Matching an antibody to a mixed surface on a GNAT family N-acetyltransferase

The site on this GNAT family N-acetyltransferase poses a problem of mixed chemistry. Lysines and an aspartate lie among aromatic and aliphatic side chains, spread over helix, strands and loops. A binder must cover the greasy parts without stranding the charged or polar groups beside them. Every structure and binding effect described here is a computational prediction, not a measurement.

Target sequence: MEWIFKSFDELTNEELYAVLKLRFEVFVIEQECLEIDPDDKDQKCMHLILEDDGKIIGCARILPPNLSYDEPSIGRIVLDKTYRGKGLGREIVQKCIDFIHNIMKIQKIRISGQAYLLDFYKSFGFVVTKGPYFEDKIPHYQMLLS

Starting antibody Fv: VH: QVQLQQSDAELVKPGASVKISCKASGYTDTDYTMHWVKQKPEQGLEWIGYINTEKGKAKYNEKFKGKATLTADKSSSTAYMQLNSLTSEDSAVYFCKMDDPRYWGQGTTLTVSS VL: DIVMTQSQKFMSTSLGNRVSVTCKASQNVFKVLAWFQQKPGQSPKTLIYSASNRVSGVPDRFTGSGSGTDFTLTINNVQSEDLAEYFCQQQATESRTFGGGTKLEIK

In silico complex, binder last:
Amino acid sequence: MEWIFKSFDELTNEELYAVLKLRFEVFVIEQECLEIDPDDKDQKCMHLILEDDGKIIGCARILPPNLSYDEPSIGRIVLDKTYRGKGLGREIVQKCIDFIHNIMKIQKIRISGQAYLLDFYKSFGFVVTKGPYFEDKIPHYQMLLS
Amino acid sequence: QVQLQQSDAELVKPGASVKISCKASGYTDTDYTMHWVKQKPEQGLEWIGYINTEKGKAKYNEKFKGKATLTADKSSSTAYMQLNSLTSEDSAVYFCKMDDPRYWGQGTTLTVSS
Amino acid sequence: DIVMTQSQKFMSTSLGNRVSVTCKASQNVFKVLAWFQQKPGQSPKTLIYSASNRVSGVPDRFTGSGSGTDFTLTINNVQSEDLAEYFCQQQATESRTFGGGTKLEIK
């Protein structure tokens, strides 16, 4: 498996298509989120891509400071259904945290996480700061890693 | 030090309106949700609704639609709840509560008496 | 609306004991449930969010457990300052609902 960090401008057309297809399959089809998934923030993000034998099977995006929050953020975390239950979701989040800490040199990270995943995010050291509030009828907590 | 300070107790006549305030002092974030809760003597707690103080958007418990109106003044960090067409059933303590779980207001006692 | 039931309205205990306050939801609320403490003459205080997560500064003798429809607030080593009413609230829907409350008395 290969872990790849690329800015939006470094993504090939094929990589961008595959990332958007995977997000569509998970958020829109599987989770039935009816909002437009591309939100014009992708262009300003660093993208994490997980490849297995040339196939993109996981992704996430890292949002810079002052895009969604004063702090950098992590979002659009998806994993191919057939690759779940193997700890890869945890690795995706950890690699994004490591990039923010070690490459961007920023300690604090702010996220909006689904309430159903609260214990998962807490295991990285995230602490609830607000919520729950509703996005697309799903309760969310805003959380901060310090 | 963060503090939610509510307006003083009110004694009013049936049919009147009242506006209860909740000022958030010492809180630097302007993008938060203020909830309102009703408590009658010897009774439980009832959620009235919330307002997002940055965007001014409110959501109401169906039971309180038409009874309560939630507003916010971002410049003064103050949320308001107006209660209309008061009856004795509106006599209660009213609390504001921030979506940050640490902060509750001290309560405002409303007495509706003929 | 989701109905939250606290079947025991009153409970009595002695210092140092363990007590459990229960709360039952009429529908699945997953783990999106909070516990509040209200001491006489005071505003409520949040103890627990998301069924089991303590708010910063809440003593670790308070623990929350459960998921789905059945929830428990456990108070270990009950202290005199734990004299209060305890409320659950489901927060899984936009129209939040409280339980009826449980008054804890200390002999």

Binder residues carry the prefix H: for the heavy chain or L: for the light chain, and target residues have none. Numbering is sequential along each chain. Each candidate is built on, and compared with, the best design so far, called the template.

At the start, the heavy chain gathers around the target's K130 and G131. The light chain spans the helical residues L118, D119 and K122 and reaches across to P132 and F134.

Does the L:F30Y/L:K31Y variant enhance binding of the antibody to the target?

Prediction: No, it reduces binding. In CDR-L1, L:F30 rests against Y116 and L:K31 forms a salt bridge with D119. Neither tyrosine finds a lasting contact. Losing the positive charge opposite D119 is a plausible cost, but the two replacements arrive together, so their effects cannot be separated. The starting design remains the template.

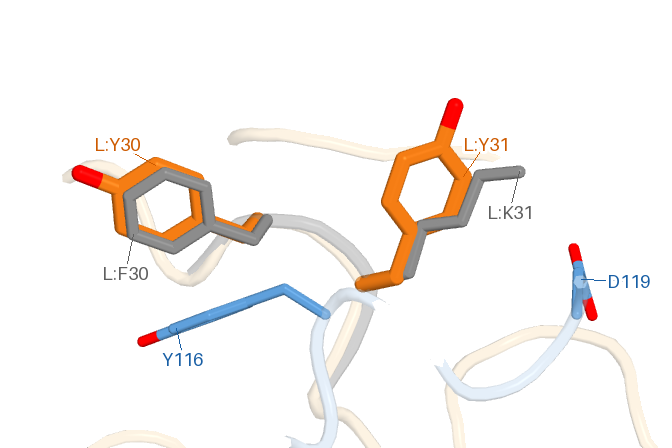
L:F30Y/L:K31Y near Y116 and D119, with old side chains in gray, new ones in orange and target residues in blue. In every panel, a dashed line is a polar contact in that particular model; the text goes by what most predictions agree on, which may be fewer bonds.

Quick question: does H:D99A make the antibody bind better?

Prediction: No, it binds far worse. H:D99, in CDR-H3, lies against K130 and shares a backbone-to-backbone hydrogen bond with G131. With alanine, the complex has no reliable modelled arrangement. Alanine has the same backbone groups, so the aspartate side chain seems to matter, perhaps by placing negative charge near the lysine or by shaping the loop.

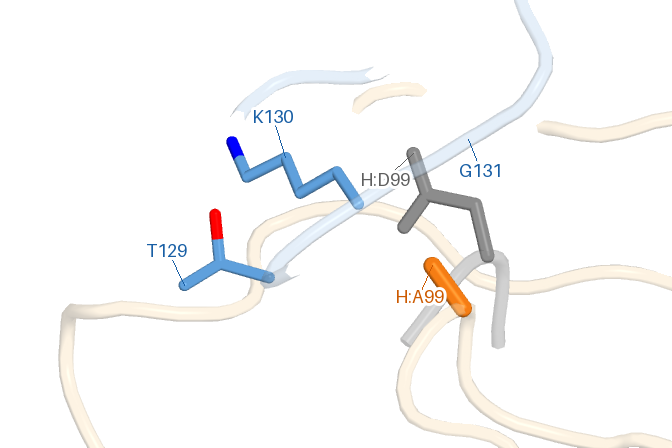
H:D99A shown with T129, K130 and G131.

Up, down or flat: binding after H:D29W?

Prediction: Down. H:D29, in CDR-H1, makes a salt bridge with K130, whereas tryptophan only grazes D70. A large ring offers plenty of surface, but here it apparently finds little to cover in return for the lost charge pair. The aspartate stays.

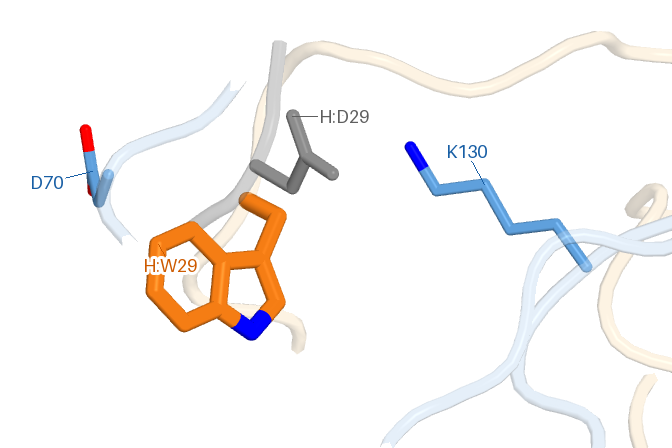
H:D29W shown with D70 and K130.

Does the H:D31Q/H:D99W variant strengthen binding?

Prediction: No, it greatly reduces binding. In the template, H:D31 in CDR-H1 has a backbone hydrogen bond to K130, while H:D99 engages K130 and G131. The candidate cannot be placed on the target with confidence, leaving no new contacts to interpret. The result resembles that of H:D99A, which casts suspicion on the tryptophan, although this pair alone cannot assign blame.

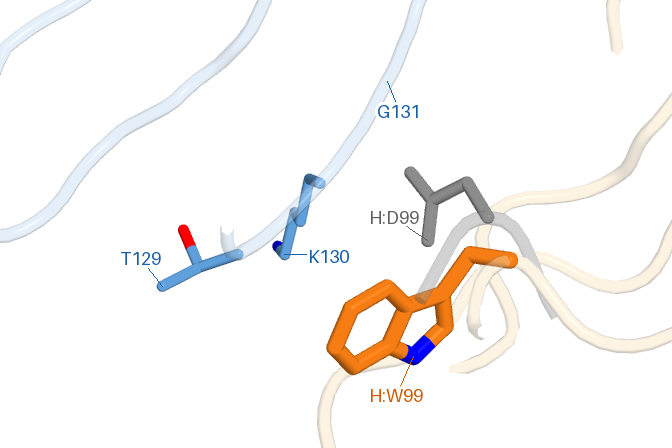
H:D99W, one replacement of the pair, shown with T129, K130 and G131.

Does H:D99Y give a better binder?

Prediction: No, it binds far worse. Tyrosine displaces the aspartate that meets K130 and G131, and again no dependable pose emerges. A small side chain and two aromatic ones have now fared badly at this position, so excess bulk cannot be the whole explanation. All three lack the carboxylate, the likeliest common cause. The template is still the starting design.

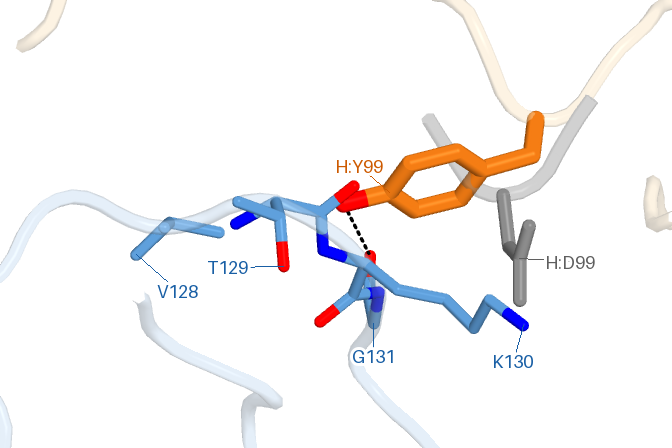
H:D99Y shown with V128, T129, K130 and G131.

After L:E94N, is binding up, down or flat?

Prediction: Down, by a large margin. L:E94, in CDR-L3, lies against the ring of F134. Asparagine is shorter and neutral, and with it the modelled docking becomes uncertain. Reach or charge may be important, but that one contact does not explain so large a loss. Glutamate is retained.

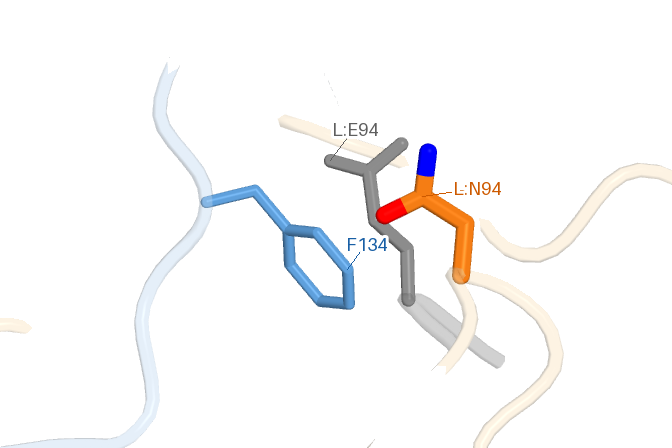
L:E94N shown with F134.

Is binding enhanced in the L:N53D/L:A92Y variant?

Prediction: Yes, it is enhanced. In CDR-L2, L:N53 touches K122 and hydrogen-bonds to it. Aspartate, nearly the same shape but negatively charged, turns this into a salt bridge. In CDR-L3, L:A92 only brushes F134 and P139, while tyrosine settles against P139, the kind of ring-to-ring contact that proline often makes.

The surrounding contacts shift too. L:K31 moves against D119 and L:V32 against P132 and Y141, while H:D99 no longer presses on K130, nor L:Y49 on L118. Either replacement could account for the predicted gain. Both enter the template.

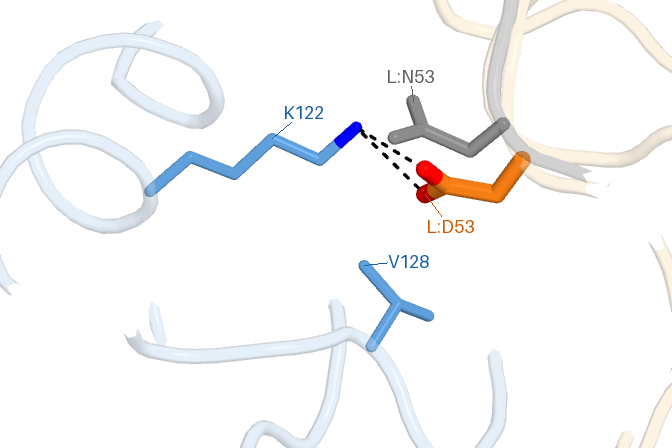
L:N53D shown with K122 and V128, with the old binder laid onto the new pose.

Does H:Y32L/H:Y50W make the antibody bind more tightly?

Prediction: No, it binds worse. H:Y32 in CDR-H1 only skims K130, and H:Y50 in CDR-H2 sits against F134. Neither leucine nor tryptophan holds a steady contact with the target. Loss of the aromatic pairing with F134 may be the greater cost, though neither replacement is tested alone. Both tyrosines remain.

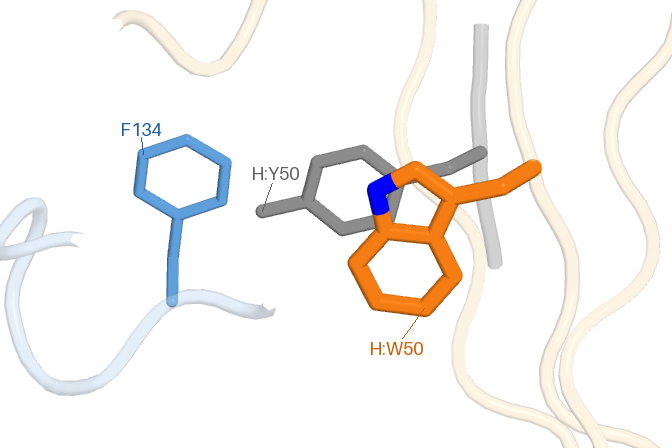
H:Y50W, one replacement of the pair, shown with F134.

Which way does binding go after H:D31I: up, down or flat?

Prediction: Flat. The backbone hydrogen bond to K130 persists with isoleucine, consistent with a contact that does not depend on this side chain. Such tolerance also suggests that H:D99W was the damaging half of H:D31Q/H:D99W, though glutamine itself is never tried alone. With no clear gain, the template keeps H:D31.

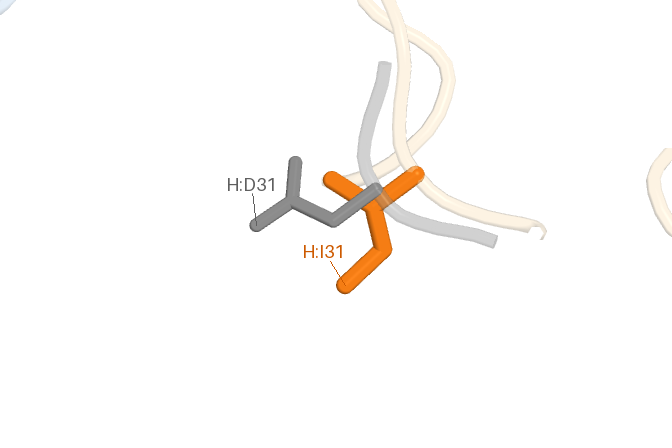
H:D31I, with no target residue close enough to be drawn.

Does the L:R96L variant enhance binding to the target?

Prediction: Yes, it enhances binding. L:R96, in CDR-L3, donates a hydrogen bond to the backbone of P132. Leucine gives up that bond and nestles against F134 instead. A likely reading is that this proline and phenylalanine patch suits a nonpolar neighbor better than a charged one, which is costly to remove from water. L:L96 joins the template.

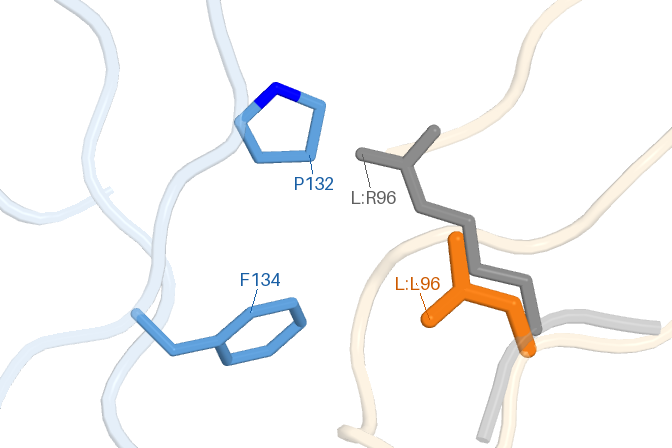
L:R96L shown with P132 and F134.

Does the reversion L:Y92A make the antibody bind better?

Prediction: No, binding stays about the same. The tyrosine's packing against P139 gives way to faint contacts with Y116, F134 and P139. The ring therefore seems to add little in this background, which points to L:N53D as the main source of the earlier pair's predicted gain. The template keeps L:Y92.

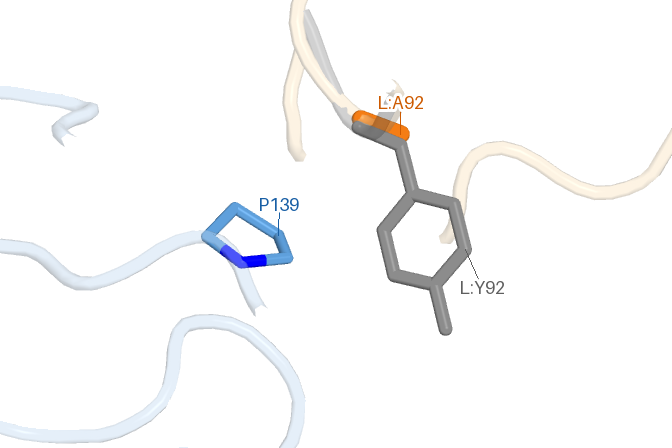
L:Y92A shown with P139.

Up, down or flat: binding with L:S50I?

Prediction: Down. L:S50, in CDR-L2, lies against Y141. Isoleucine touches Y141 as well and adds L118 and V128, a sensible hydrophobic match in isolation. However, L:F30 loses its contact with Y116 and L:V32 its contact with P132. The branched side chain may act as a wedge that lifts CDR-L1 away, so serine stays.

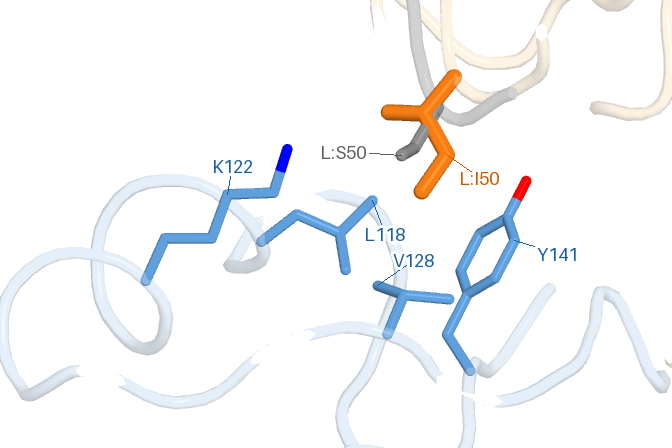
L:S50I shown with L118, K122, V128 and Y141.

Does the H:T33Q variant improve binding?

Prediction: Yes, it improves binding. H:T33, in CDR-H1, scarcely reaches Y133. The longer glutamine lies along that tyrosine and hydrogen-bonds to the backbone of F134, apparently serving both the nonpolar and polar parts of the strand.

Elsewhere, H:D99 gains contact with Y133 and H:D100 with K130, and the framework residue L:Y49 forms a hydrogen bond to the backbone of T129. H:D31 loses its backbone bond to K130, and H:D99 packs less closely on G131. H:Q33 is carried into the template.

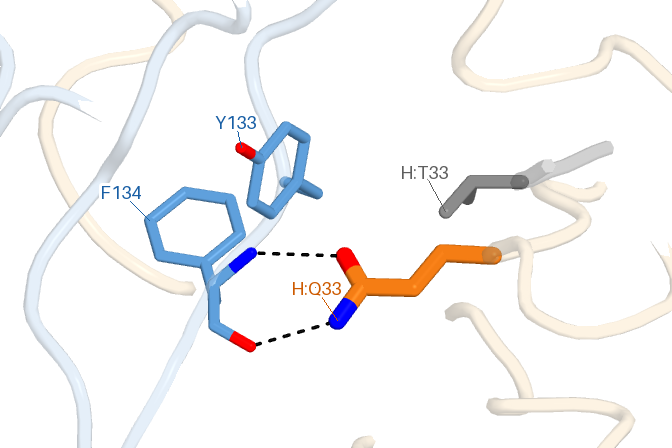
H:T33Q shown with Y133 and F134.

Quick question: does H:P101T tighten binding?

Prediction: No, it binds worse. H:P101, in CDR-H3, rests against K130, while threonine makes only a glancing contact with G131. L:Y49 also loses its packing on T129 and K130 and its hydrogen bond to the T129 backbone. H:D31 regains its bond to K130 and L:V32 meets A115, but these seem insufficient compensation. Proline's rigid ring may hold the loop in a shape that supports its neighbors, and it is retained.

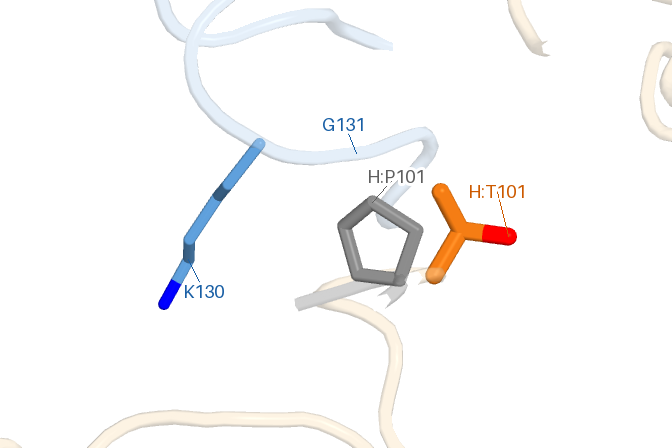
H:P101T shown with K130 and G131.

Is binding up, down or flat after H:Y27D/L:K31R?

Prediction: Down. H:Y27, in CDR-H1, hydrogen-bonds to K130. Aspartate has a complementary charge but makes no stable contact, perhaps because it is too short. Arginine preserves the packing of L:K31 on L118 and D119 and the salt bridge with D119, yet brings its positive charge close to K122.

Contacts from H:D99 to Y133, H:P101 to K130 and L:Y49 to the T129 backbone also disappear, although the H:D31 bond to K130 returns. Either replacement could be responsible, and neither is kept.

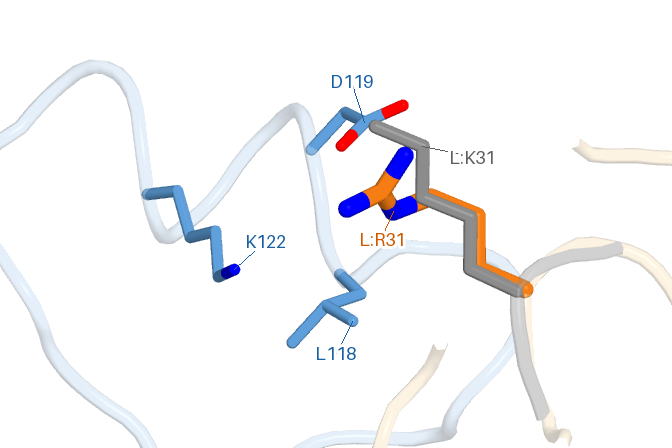
L:K31R, one replacement of the pair, shown with L118, D119 and K122.

The best design overall carries H:T33Q/L:N53D/L:A92Y/L:R96L. It is predicted to bind far better than the starting antibody, and its interface is modelled with confidence.

Final sequence: VH: QVQLQQSDAELVKPGASVKISCKASGYTDTDYQMHWVKQKPEQGLEWIGYINTEKGKAKYNEKFKGKATLTADKSSSTAYMQLNSLTSEDSAVYFCKMDDPRYWGQGTTLTVSS VL: DIVMTQSQKFMSTSLGNRVSVTCKASQNVFKVLAWFQQKPGQSPKTLIYSASDRVSGVPDRFTGSGSGTDFTLTINNVQSEDLAEYFCQQQYTESLTFGGGTKLEIK

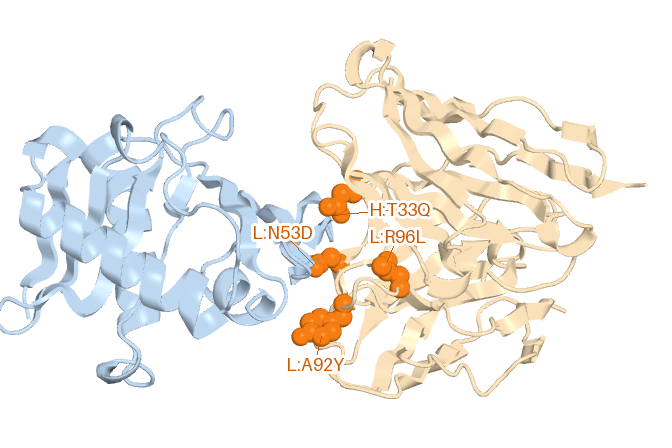
The whole final complex, with the target in pale blue, the binder in pale orange and side chains that differ from the start as orange spheres.

The predictions favor a binder that answers this target's charges at the right distance. K130 is the hub, making salt bridges with H:D29 and H:D99, hydrogen-bonding with H:Y27 and lying against H:D100 and H:P101. On the helix, the preferred partners are aspartate at L:53 for K122 and lysine at L:31 for D119.

Around Y133 and F134, the predictions favor a long amide at H:33, leucine at L:96, and retention of H:Y50 and L:E94. L:Y49 bonds to the backbone of V128 and T129, while a small residue at L:50 appears to let L:F30 and L:V32 stay seated. H:31 and L:92 tolerate the alternatives tried.

The largest predicted losses follow replacement of H:D99 or L:E94. The predictions also argue against trading salt bridges for aromatic rings, adding bulk at L:50, removing the proline at H:101 and, more tentatively, bringing positive charge near K122.